Researcher: The site on this target mixes two kinds of surface. Greasy side chains, among them leucine, phenylalanine, methionine and proline, form a patch that a binder could cover, but arginines surround it and a few acids sit close by. A binder has to bury the first kind and answer the charges of the second. The target is the DNA repair protein RecO, from the Bacteroidota/Chlorobiota group, and the chain may be one domain of it. RecO is known for its part in recombinational DNA repair.

The target sequence is: MVTDNAIVLHSRRYADTSRIVVLLTETLGKVSVVAKGSRTPKSKVGGALEPLSLCRVSIYHRKNRELHTLGMAELTSVWKRNHTSFEHLQAGMIICRQALRTLPAEVSAPEIYEHFKVSLQQLDTVLPEEAYPHSVRVRVHLTHLLGFGLHPELLQRDEKLIKGAWVYVDVADGRIVGSSGYPLTIDSLQLLTADSWTSGQVPASVQTEVDGFLSRYFAHHLGGHSL

The starting binder, a minibinder of 88 residues, is: MSKIVEEFLNQEKEMTNAALDFIEFLDISKSVKRELIDLLRKFAEELEELIERMEKEGASDEEAFKALRELVDKFAKKLREVKFEDDD

Here is the predicted structure of the unmutated complex.
């Protein structure tokens, strides 16, 4: 039985009284566990197993298995904002989903764990209009940690490549191209490259474009599959 | 240019489904969950209706993006206005 710190990335129903929970652990990487009886009224672990939770867990880890058994879970974070506004909920979902779809199962990466832990802590400190831009910074930084960094200097400001309200970006190298790339508005490009966002609430269409671009960028560099 | 519109639509559908799955296990009140889920499902329904109308009418990419942006902004505003208070 292994005790570790973990972030709850995802939770789903399993059988009558249980959940399957995906954890990003500090030392074991991304691990899937069965939380037996966690959906019963008397469960003490149920509240610690909601998404966005930072917790201390014990895991009955078995070599050569993809699904392990949760022993204990204890909540170790108190978030003021991560569950109290739609903007924070959405950004938290984006951050957790990025880890779910990107990280390999059971590959130890403490630096990646720390990145996501700090990202969720920082999310709790920002205003609602800052939550989505924060989620963009988290995902862009993750590209660097994974070895295919999206560099702002490669996104050259060449006005000759602007076509109406659009630019095209090559998902293979993150460079602006004349055609055949992923289409982004200028505002979307600015959000991808800015260190901070000061223009108030990001328009929903800009969020959709940026989410789509980053999804394609990660998929391209990870071999075309989301996990 | 229909490829650009298709990418936008696919991203909206994926994020909506992800949000519905994510909300199920949050420790928030049942009334807030229901309100969020109802808004997201209505958004998905209106998005499908909009797609069908644009295809029938042969909308240009500019017309399609304008209509899609307006629909997305409408529901984003409604979602931001949901109060996360525990009334139970």
């Amino acid at each position: 039985m292994v005790t570790d710190n973990a972030i709850v990335l995802h939770s789903r129903r399993y059988a009558d009284t249980s959940r399957i929970v995906v954890l990003l652990t500090e030392t074991l990487g991304k691990v899937s566990v069965v939380a037996k009886g966690s959906r019963t009224p008397k469960s003490k672990v149920g509240g610690a197993l909601e998404p966005l939770s930072l917790c201390r867990v014990s895991i009955y880890h078995r070599k050569n298995r993809e699904l392990h058994t949760l022993g204990m879970a204890e909540l170790t974070s108190v978030w003021k904002r991560n569950h109290t506004s739609f903007e924070h909920l959405q950004a938290g979902m984006i951050i957790c989903r990025q880890a779910l779809r990107t990280l390999p199962a059971e590959v130890s990466a403490p630096e990646i764990y720390e990145h996501f832990k700090v990202s969720l802590q920082q999310l709790d400190t920002v205003l609602p209009e800052e939550a989505y831009p924060h989620s963009v910074r988290v995902r862009v930084h993750l590209t660097h940690l994974l070895g295919f960094g999206l560099h702002p200097e490669l996104l050259q400001r060449d006005e000759k490549l602007i076509k109406g309200a659009w630019v095209y970006v090559d998902v293979a190298d993150g460079r602006i191209v004349g055609s055949s790339g992923y289409p982004l508005t200028i505002d979307s490009l600015q959000l991808l490259t800015a260190d901070s966002w000061t223009s108030g609430q990001v328009p929903a269409s800009v969020q959709t474009e940026v989410d789509g671009f980053l999804s394609r960028y990660f998929a391209h560099h990870l071999g075309g599959h989301s996990l | 240019m229909s490829k650009i519109v298709e990418e936008f639509l696919n991203q909206e559908k994926e994020m909506t489904n992800a949000a519905l799955d994510f909300i199920e296990f949050l420790d928030i009140s049942k009334s807030v969950k229901r309100e969020l889920i109802d808004l997201l499902r209505k958004f998905a329904e209106e998005l499908e209706e909009l797609i069908e109308r644009m295809e029938k009418e042969g909308a240009s990419d500019e017309e399609a993006f304008k209509a899609l942006r307006e629909l997305v902004d409408k529901f984003a505003k409604k979602l931001r206005e949901v109060k996360f208070e525990d009334d139970d």

How does the starting design meet that surface?

Modeller: Mostly through its first helix. F22 lies over the target's P51, L52, M93 and C96, with M15 on I94 nearby. F25 covers a strand region, S11, R12, R13 and R19. Along the same helix, three acids pair with target arginines: E7 with R216, E14 with R97 and E24 with R13. Helix 3 adds L79 on F86, and R80 against E87 and Q201. Near the binder's C-terminus, F84 sits among H83, T84, S85, F86 and L89. One awkward spot is D27, in the loop after helix 1: its backbone hydrogen-bonds to the target's E50, while its side chain puts a negative charge near that acid.

All of this is computed, not measured: a structure prediction model supplies the poses, and its score for each variant's interface is what ranks the changes. Whether any of these designs binds in reality is unknown.

Researcher: Start with that awkward spot, then. Trial 1 is D27Y, which swaps the acid for a large aromatic with a hydroxyl. What happens?

Modeller: The mutation is predicted to be neutral, so the template stays as it was. D27 offers a backbone hydrogen bond to E50 and an unhelpful like charge. Y27 keeps that backbone bond, loses the charge, and adds contact with G47 and E50 plus a side-chain hydrogen bond to the backbone of G47. On paper that is a richer set of contacts, yet the score does not reward it, and the contacts don't say why.

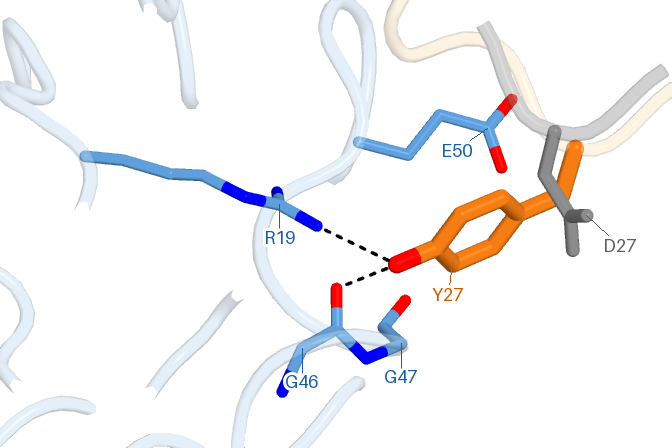
D27Y beside the target's R19, G46, G47 and E50, with the old side chain in gray, the new one in orange and the target's residues in blue. Here and below, any dashes link polar atoms that lie close in one sampled model; the text counts only contacts that most of the models share.

Researcher: Trial 2 moves to helix 2 with L36A, again on the starting design. L36 is only at the edge of the interface, isn't it?

Modeller: Yes, and still the trial is far inferior by the score; the template is unchanged. L36 just grazes the target's F86 and L89, and A36 has no lasting contact with the target. Elsewhere the picture is mixed. F25 gains P51, F65 gains P183 and R80 forms a salt bridge with E87, but F84 loses H83 and S85. The lost grazing contact looks too small to account for so large a predicted loss. Perhaps the smaller alanine leaves a gap that disturbs its surroundings, F84 included, but the contacts do not settle it.

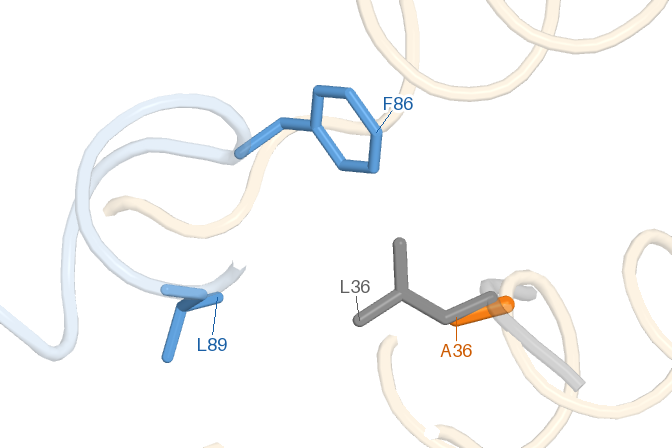
L36A, shown with the target's F86 and L89.

Researcher: Trial 3 is F22L, in the middle of helix 1. Leucine is greasy too, so does it stand in for the phenylalanine?

Modeller: A large predicted loss, so F22 stays in the template. The phenylalanine touches P51, L52, M93 and C96. L22 holds on to the first three but no longer reaches C96, and a new contact between F25 and P51 does not make up for it. The likely reason is size: leucine is smaller, and it lacks the flat aromatic ring, so it probably fills this greasy patch less well.

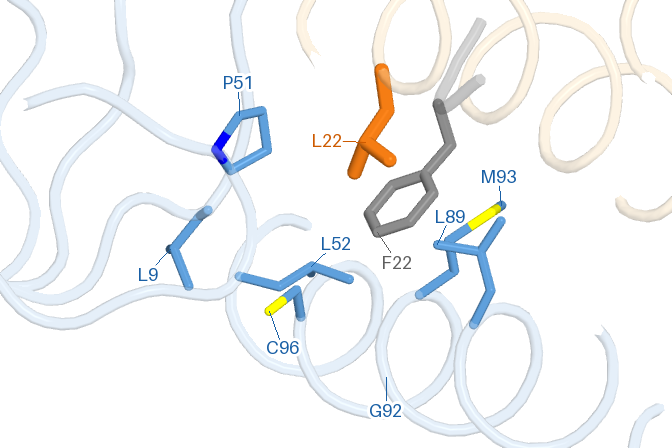
F22L among the target's L9, P51, L52, L89, G92, M93 and C96.

Researcher: Now the other phenylalanine, near the C-terminus. Trial 4 is F84R, a long, positively charged side chain in place of the ring.

Modeller: It is computed to be strongly unfavorable, and the template keeps F84. That ring sits against H83, T84, S85, F86 and L89. For the arginine variant the model never settles on a trustworthy arrangement of the two proteins, so there are no new contacts to read. A plausible inference is that a charged group is a poor substitute for an aromatic one beside F86 and L89.

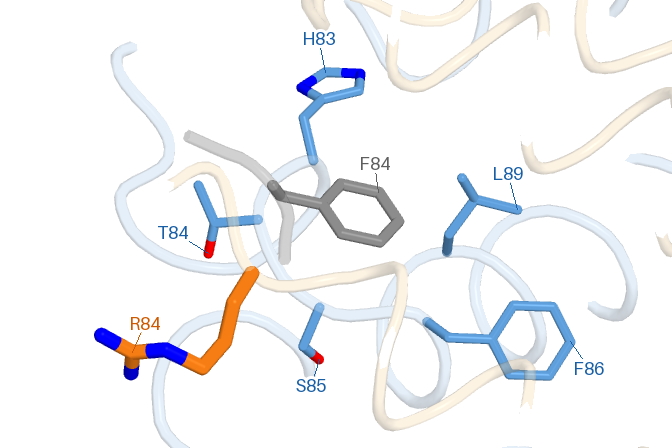
F84R laid onto the earlier design's pose, near the target's H83, T84, S85, F86 and L89.

Researcher: Is the charge alone to blame? Trial 5, F84Q, puts a polar but uncharged side chain at the same position.

Modeller: This mutation is also predicted to be highly deleterious, and the template does not move. Once more the model gives no pose worth trusting, so the contacts of Q84 can't be described. Since glutamine carries no charge, charge can't be the whole story. What the two variants share is the loss of a greasy aromatic side chain, which is the simpler explanation for both.

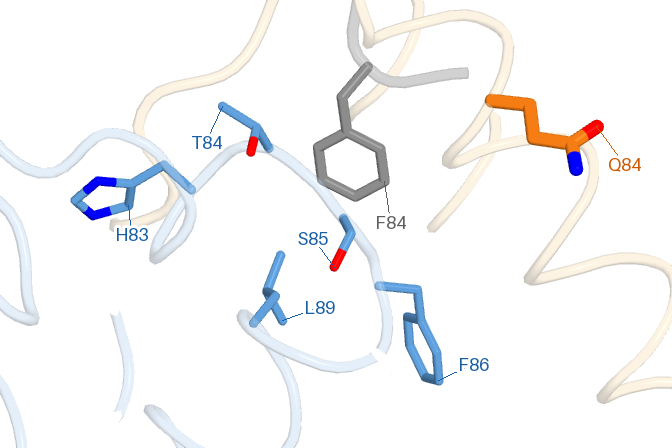
F84Q laid onto the earlier design's pose, with the target's H83, T84, S85, F86 and L89.

Researcher: Trial 6 returns to position 27 with D27G, which removes the side chain altogether. Does the loop tolerate that?

Modeller: The variant is superior by the score, a clear step though not a huge one, and D27G is carried forward into the template. G27 keeps the backbone hydrogen bond to E50, and the acid that crowded E50 is gone. I23, one turn back on helix 1, also picks up contact with L89. Losing the like charge probably helps, but D27Y loses it too and comes out level. So the benefit may depend on clearing the charge without putting a bulky group in its place.

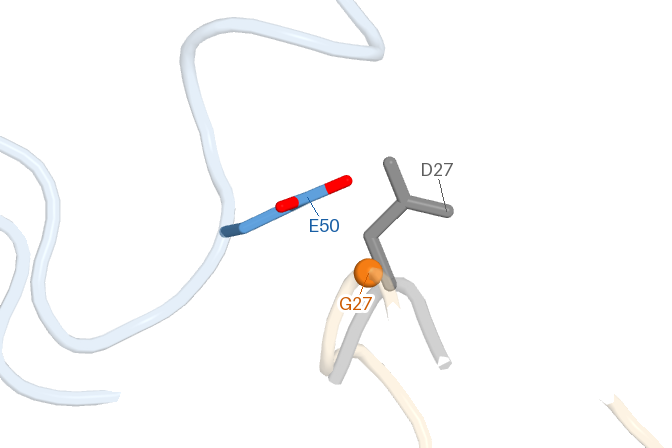
D27G next to the target's E50.

Researcher: With G27 in the template, trial 7 is A19M on helix 1. What does A19 do before the change?

Modeller: Very little: it only brushes M93. A19M is predicted to be beneficial, again by a clear margin, and it joins D27G in the template. M19 reaches F86, L89, Q90 and M93, all on one target helix. Its neighbors shift a little, with F22 gaining G92 while both F22 and I23 give up L89. The likely reason is that a long, greasy side chain covers a greasy surface that alanine is too short to reach.

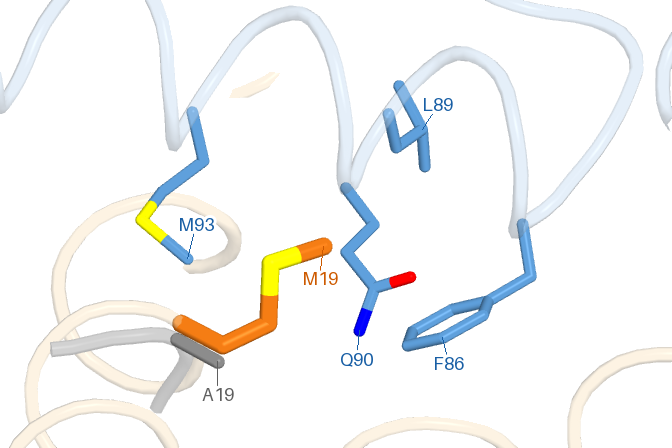
A19M with the target's F86, L89, Q90 and M93.

Researcher: Next, the acids that face arginines. Trial 8 is E7D, near the start of helix 1, which shortens the side chain but keeps its charge.

Modeller: No real change by the score, so the template keeps E7. The glutamate forms a salt bridge with R216; the aspartate forms it too, and also rests against the same arginine. With the charge pairing intact, a neutral result is what one would expect.

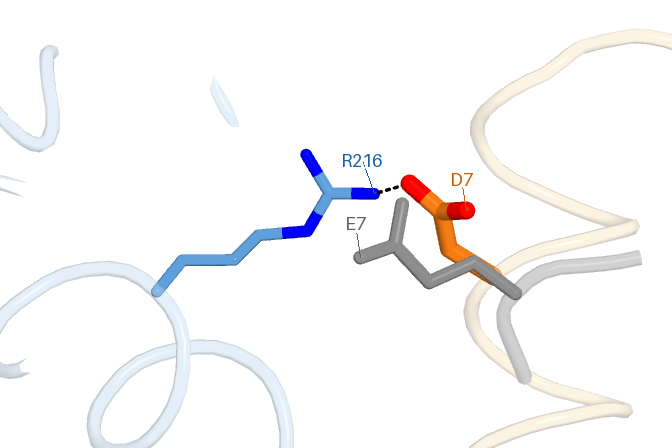
E7D facing the target's R216.

Researcher: Trial 9 makes the same kind of swap further along the helix: E14D, opposite R97.

Modeller: Also predicted to be neutral, and E14 remains. This time the contact does change: E14 has a salt bridge with R97, while D14 merely skims it, probably because its side chain is shorter. That the score holds level suggests this particular salt bridge contributes little to the predicted binding.

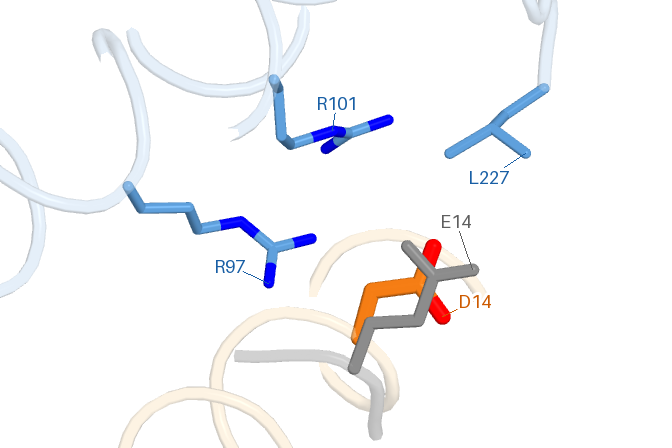
E14D near the target's R97, R101 and L227.

Researcher: Trial 10 is L26I, at the end of helix 1 where the loop begins. The two side chains have the same atoms, arranged differently. Does the shape matter?

Modeller: Not to the score, which puts the two about level; the template keeps L26. The contacts do rearrange. L26 touches L89, whereas I26 turns up against P51, L52 and H83. F22 takes over contact with L89 but lets go of C96, and F25 gains P51. Both side chains are greasy and similar in size, so one set of contacts seems to stand in for the other.

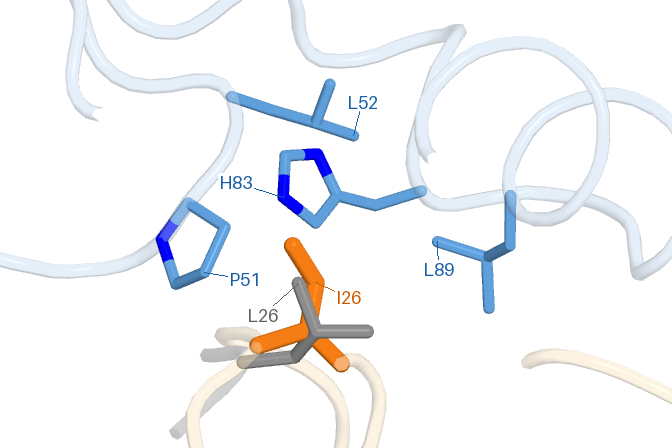
L26I among the target's P51, L52, H83 and L89.

Researcher: Trial 11 tests the third acid, E24D, across from R13.

Modeller: The result is a tie by the score, and E24 stays. Glutamate both rests against R13 and forms a salt bridge with it. Aspartate keeps the salt bridge but loses the broader contact, presumably because it is shorter. Holding the charge pair appears to be enough here.

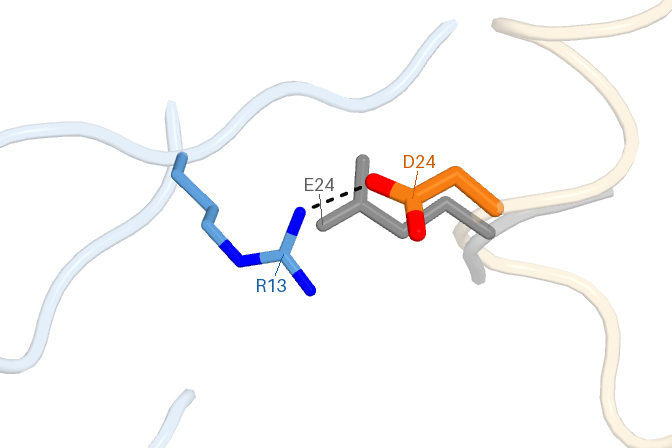
E24D opposite the target's R13.

Researcher: Trial 12 is F25H. F25 lies across a strand region rich in arginine, so how does a smaller, more polar ring fare?

Modeller: It is computed to be neither favorable nor unfavorable, so F25 stays. In the current template F25 covers S11, R12, R13, R19 and R39. H25 keeps only S11 and R12, but its side chain adds a hydrogen bond to the backbone of S11. D21 also gains a hydrogen bond to H10, while F22 loses G92 and C96. The new polar contacts may offset the lost coverage, which would make this edge of the site more forgiving of polarity than the patch under F84.

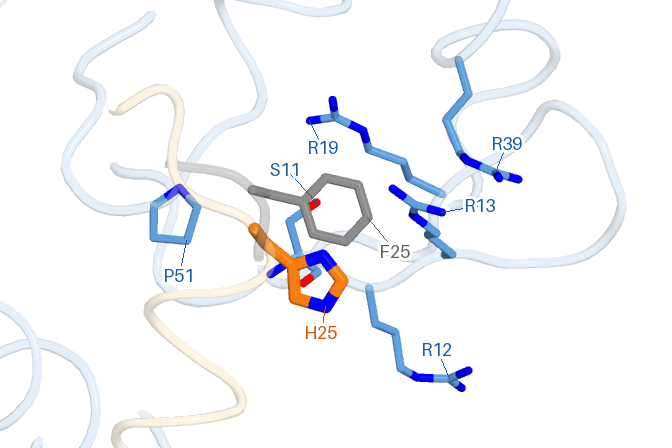
F25H with the target's S11, R12, R13, R19, R39 and P51.

Researcher: Back to the middle of helix 1 for trial 13, F22R. Arginine is long enough to reach across the patch. Does it work there?

Modeller: It is far inferior by the score, and F22 is kept. The phenylalanine in this template touches P51, L52, G92, M93 and C96; R22 keeps only M93 and brings its positive charge close to the target's R97. Other contacts go as well: Q11 with D211, A18 with R97, and M19 with L89. A charged side chain suits a greasy patch badly, and here it also has a like charge for a neighbor.

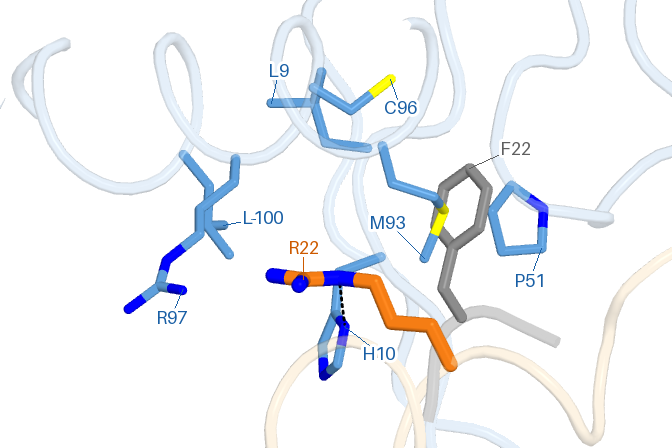
F22R near the target's L9, H10, P51, M93, C96, R97 and L100.

Researcher: Trial 14 is L79N on helix 3, a greasy side chain exchanged for a polar one beside F86.

Modeller: The mutation is predicted to be neutral, and the template keeps L79. Both L79 and N79 rest against F86, and no other contact is seen to change. Since the polar side chain costs nothing by the score, this contact probably matters little to the prediction.

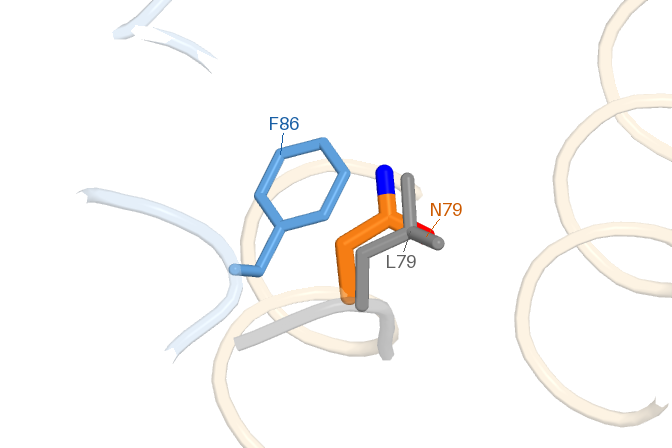
L79N beside the target's F86.

Researcher: Trial 15, Q11H, is on the first helix near D211. Does histidine improve on glutamine?

Modeller: It makes no meaningful difference by the score, so Q11 stays. Q11 touches D211 and G212; H11 keeps D211 and drops G212, while I4 gains contact with Y182. These are small exchanges at the rim of the interface, consistent with a level result.

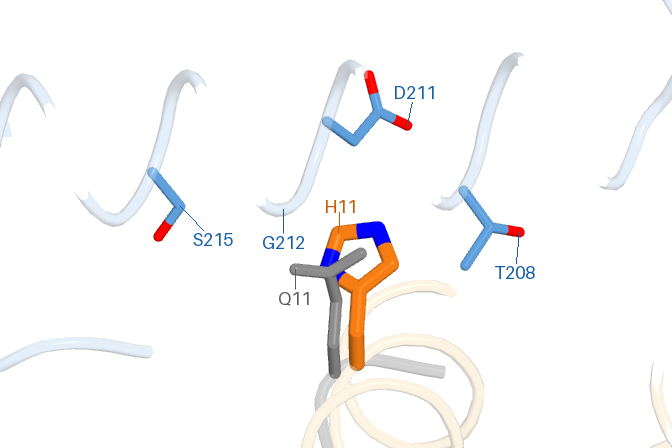
Q11H near the target's T208, D211, G212 and S215.

Researcher: And trial 16, D88P, at the binder's final residue?

Modeller: Neutral again, with D88 retained. Neither the aspartate nor the proline makes any lasting contact with the target, so there is little here for the change to act on.

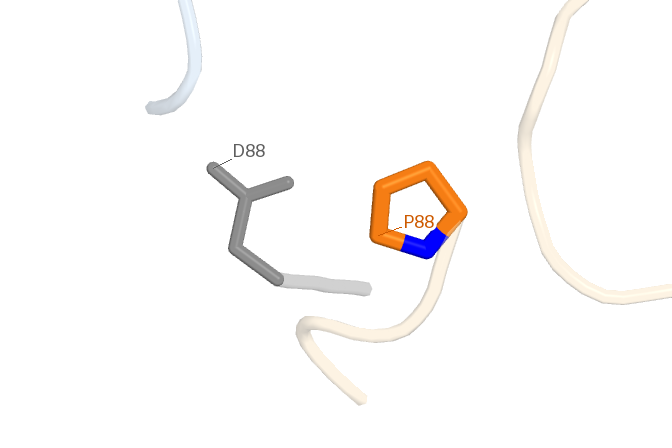
D88P, with the old binder laid onto the new pose; no target residue is close enough to be drawn.

Researcher: So which design stands as the best overall, and how does it compare with the start?

Modeller: The template from trial 7, which differs from the start by D27G/A19M. Its predicted gain over the starting design is large, and its modelled interface is a confident one.

The final sequence is: MSKIVEEFLNQEKEMTNAMLDFIEFLGISKSVKRELIDLLRKFAEELEELIERMEKEGASDEEAFKALRELVDKFAKKLREVKFEDDD

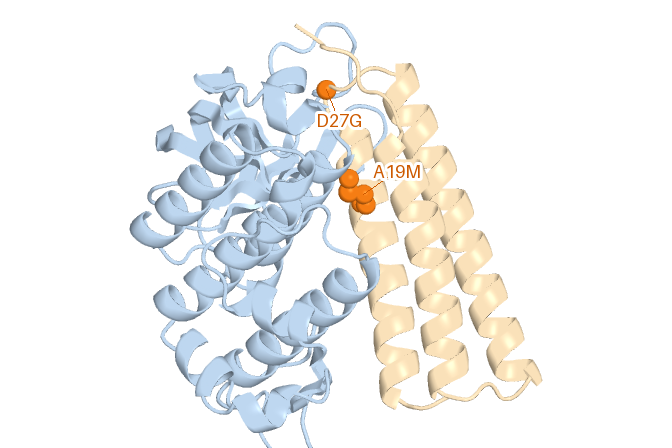
The whole final complex, with the target in pale blue, the binder in pale orange and the side chains that differ from the start as orange spheres.

Researcher: What, then, does this target want from a binder?

Modeller: The predictions favor a first helix that buries a greasy face against the target's P51, L52, F86, L89, M93 and C96. Position 22 carries much of that and calls for a large aromatic, since both leucine and arginine there bring large predicted losses. Position 19 rewards a long, greasy side chain such as methionine over alanine. Position 84 also appears to need its phenylalanine, as neither arginine nor glutamine yields a dependable pose. L36 is worth keeping as well, though its importance is clearer than its cause.

Beside E50, the predictions favor glycine at position 27, which keeps the backbone hydrogen bond without adding an acid; tyrosine there only matches the original aspartate. Facing the arginines, acids are a sensible choice at positions 7 and 24, where either glutamate or aspartate keeps the salt bridge. At position 14 the pairing with R97 can weaken at no predicted cost.

Positions 11, 25, 26 and 79 tolerate the single swaps tried, which makes them reasonable places to adjust other properties, one change at a time. What the predictions advise against is polar or charged groups in place of F22 or F84, a positive charge near R97, and trimming the greasy side chains at 22 and 36.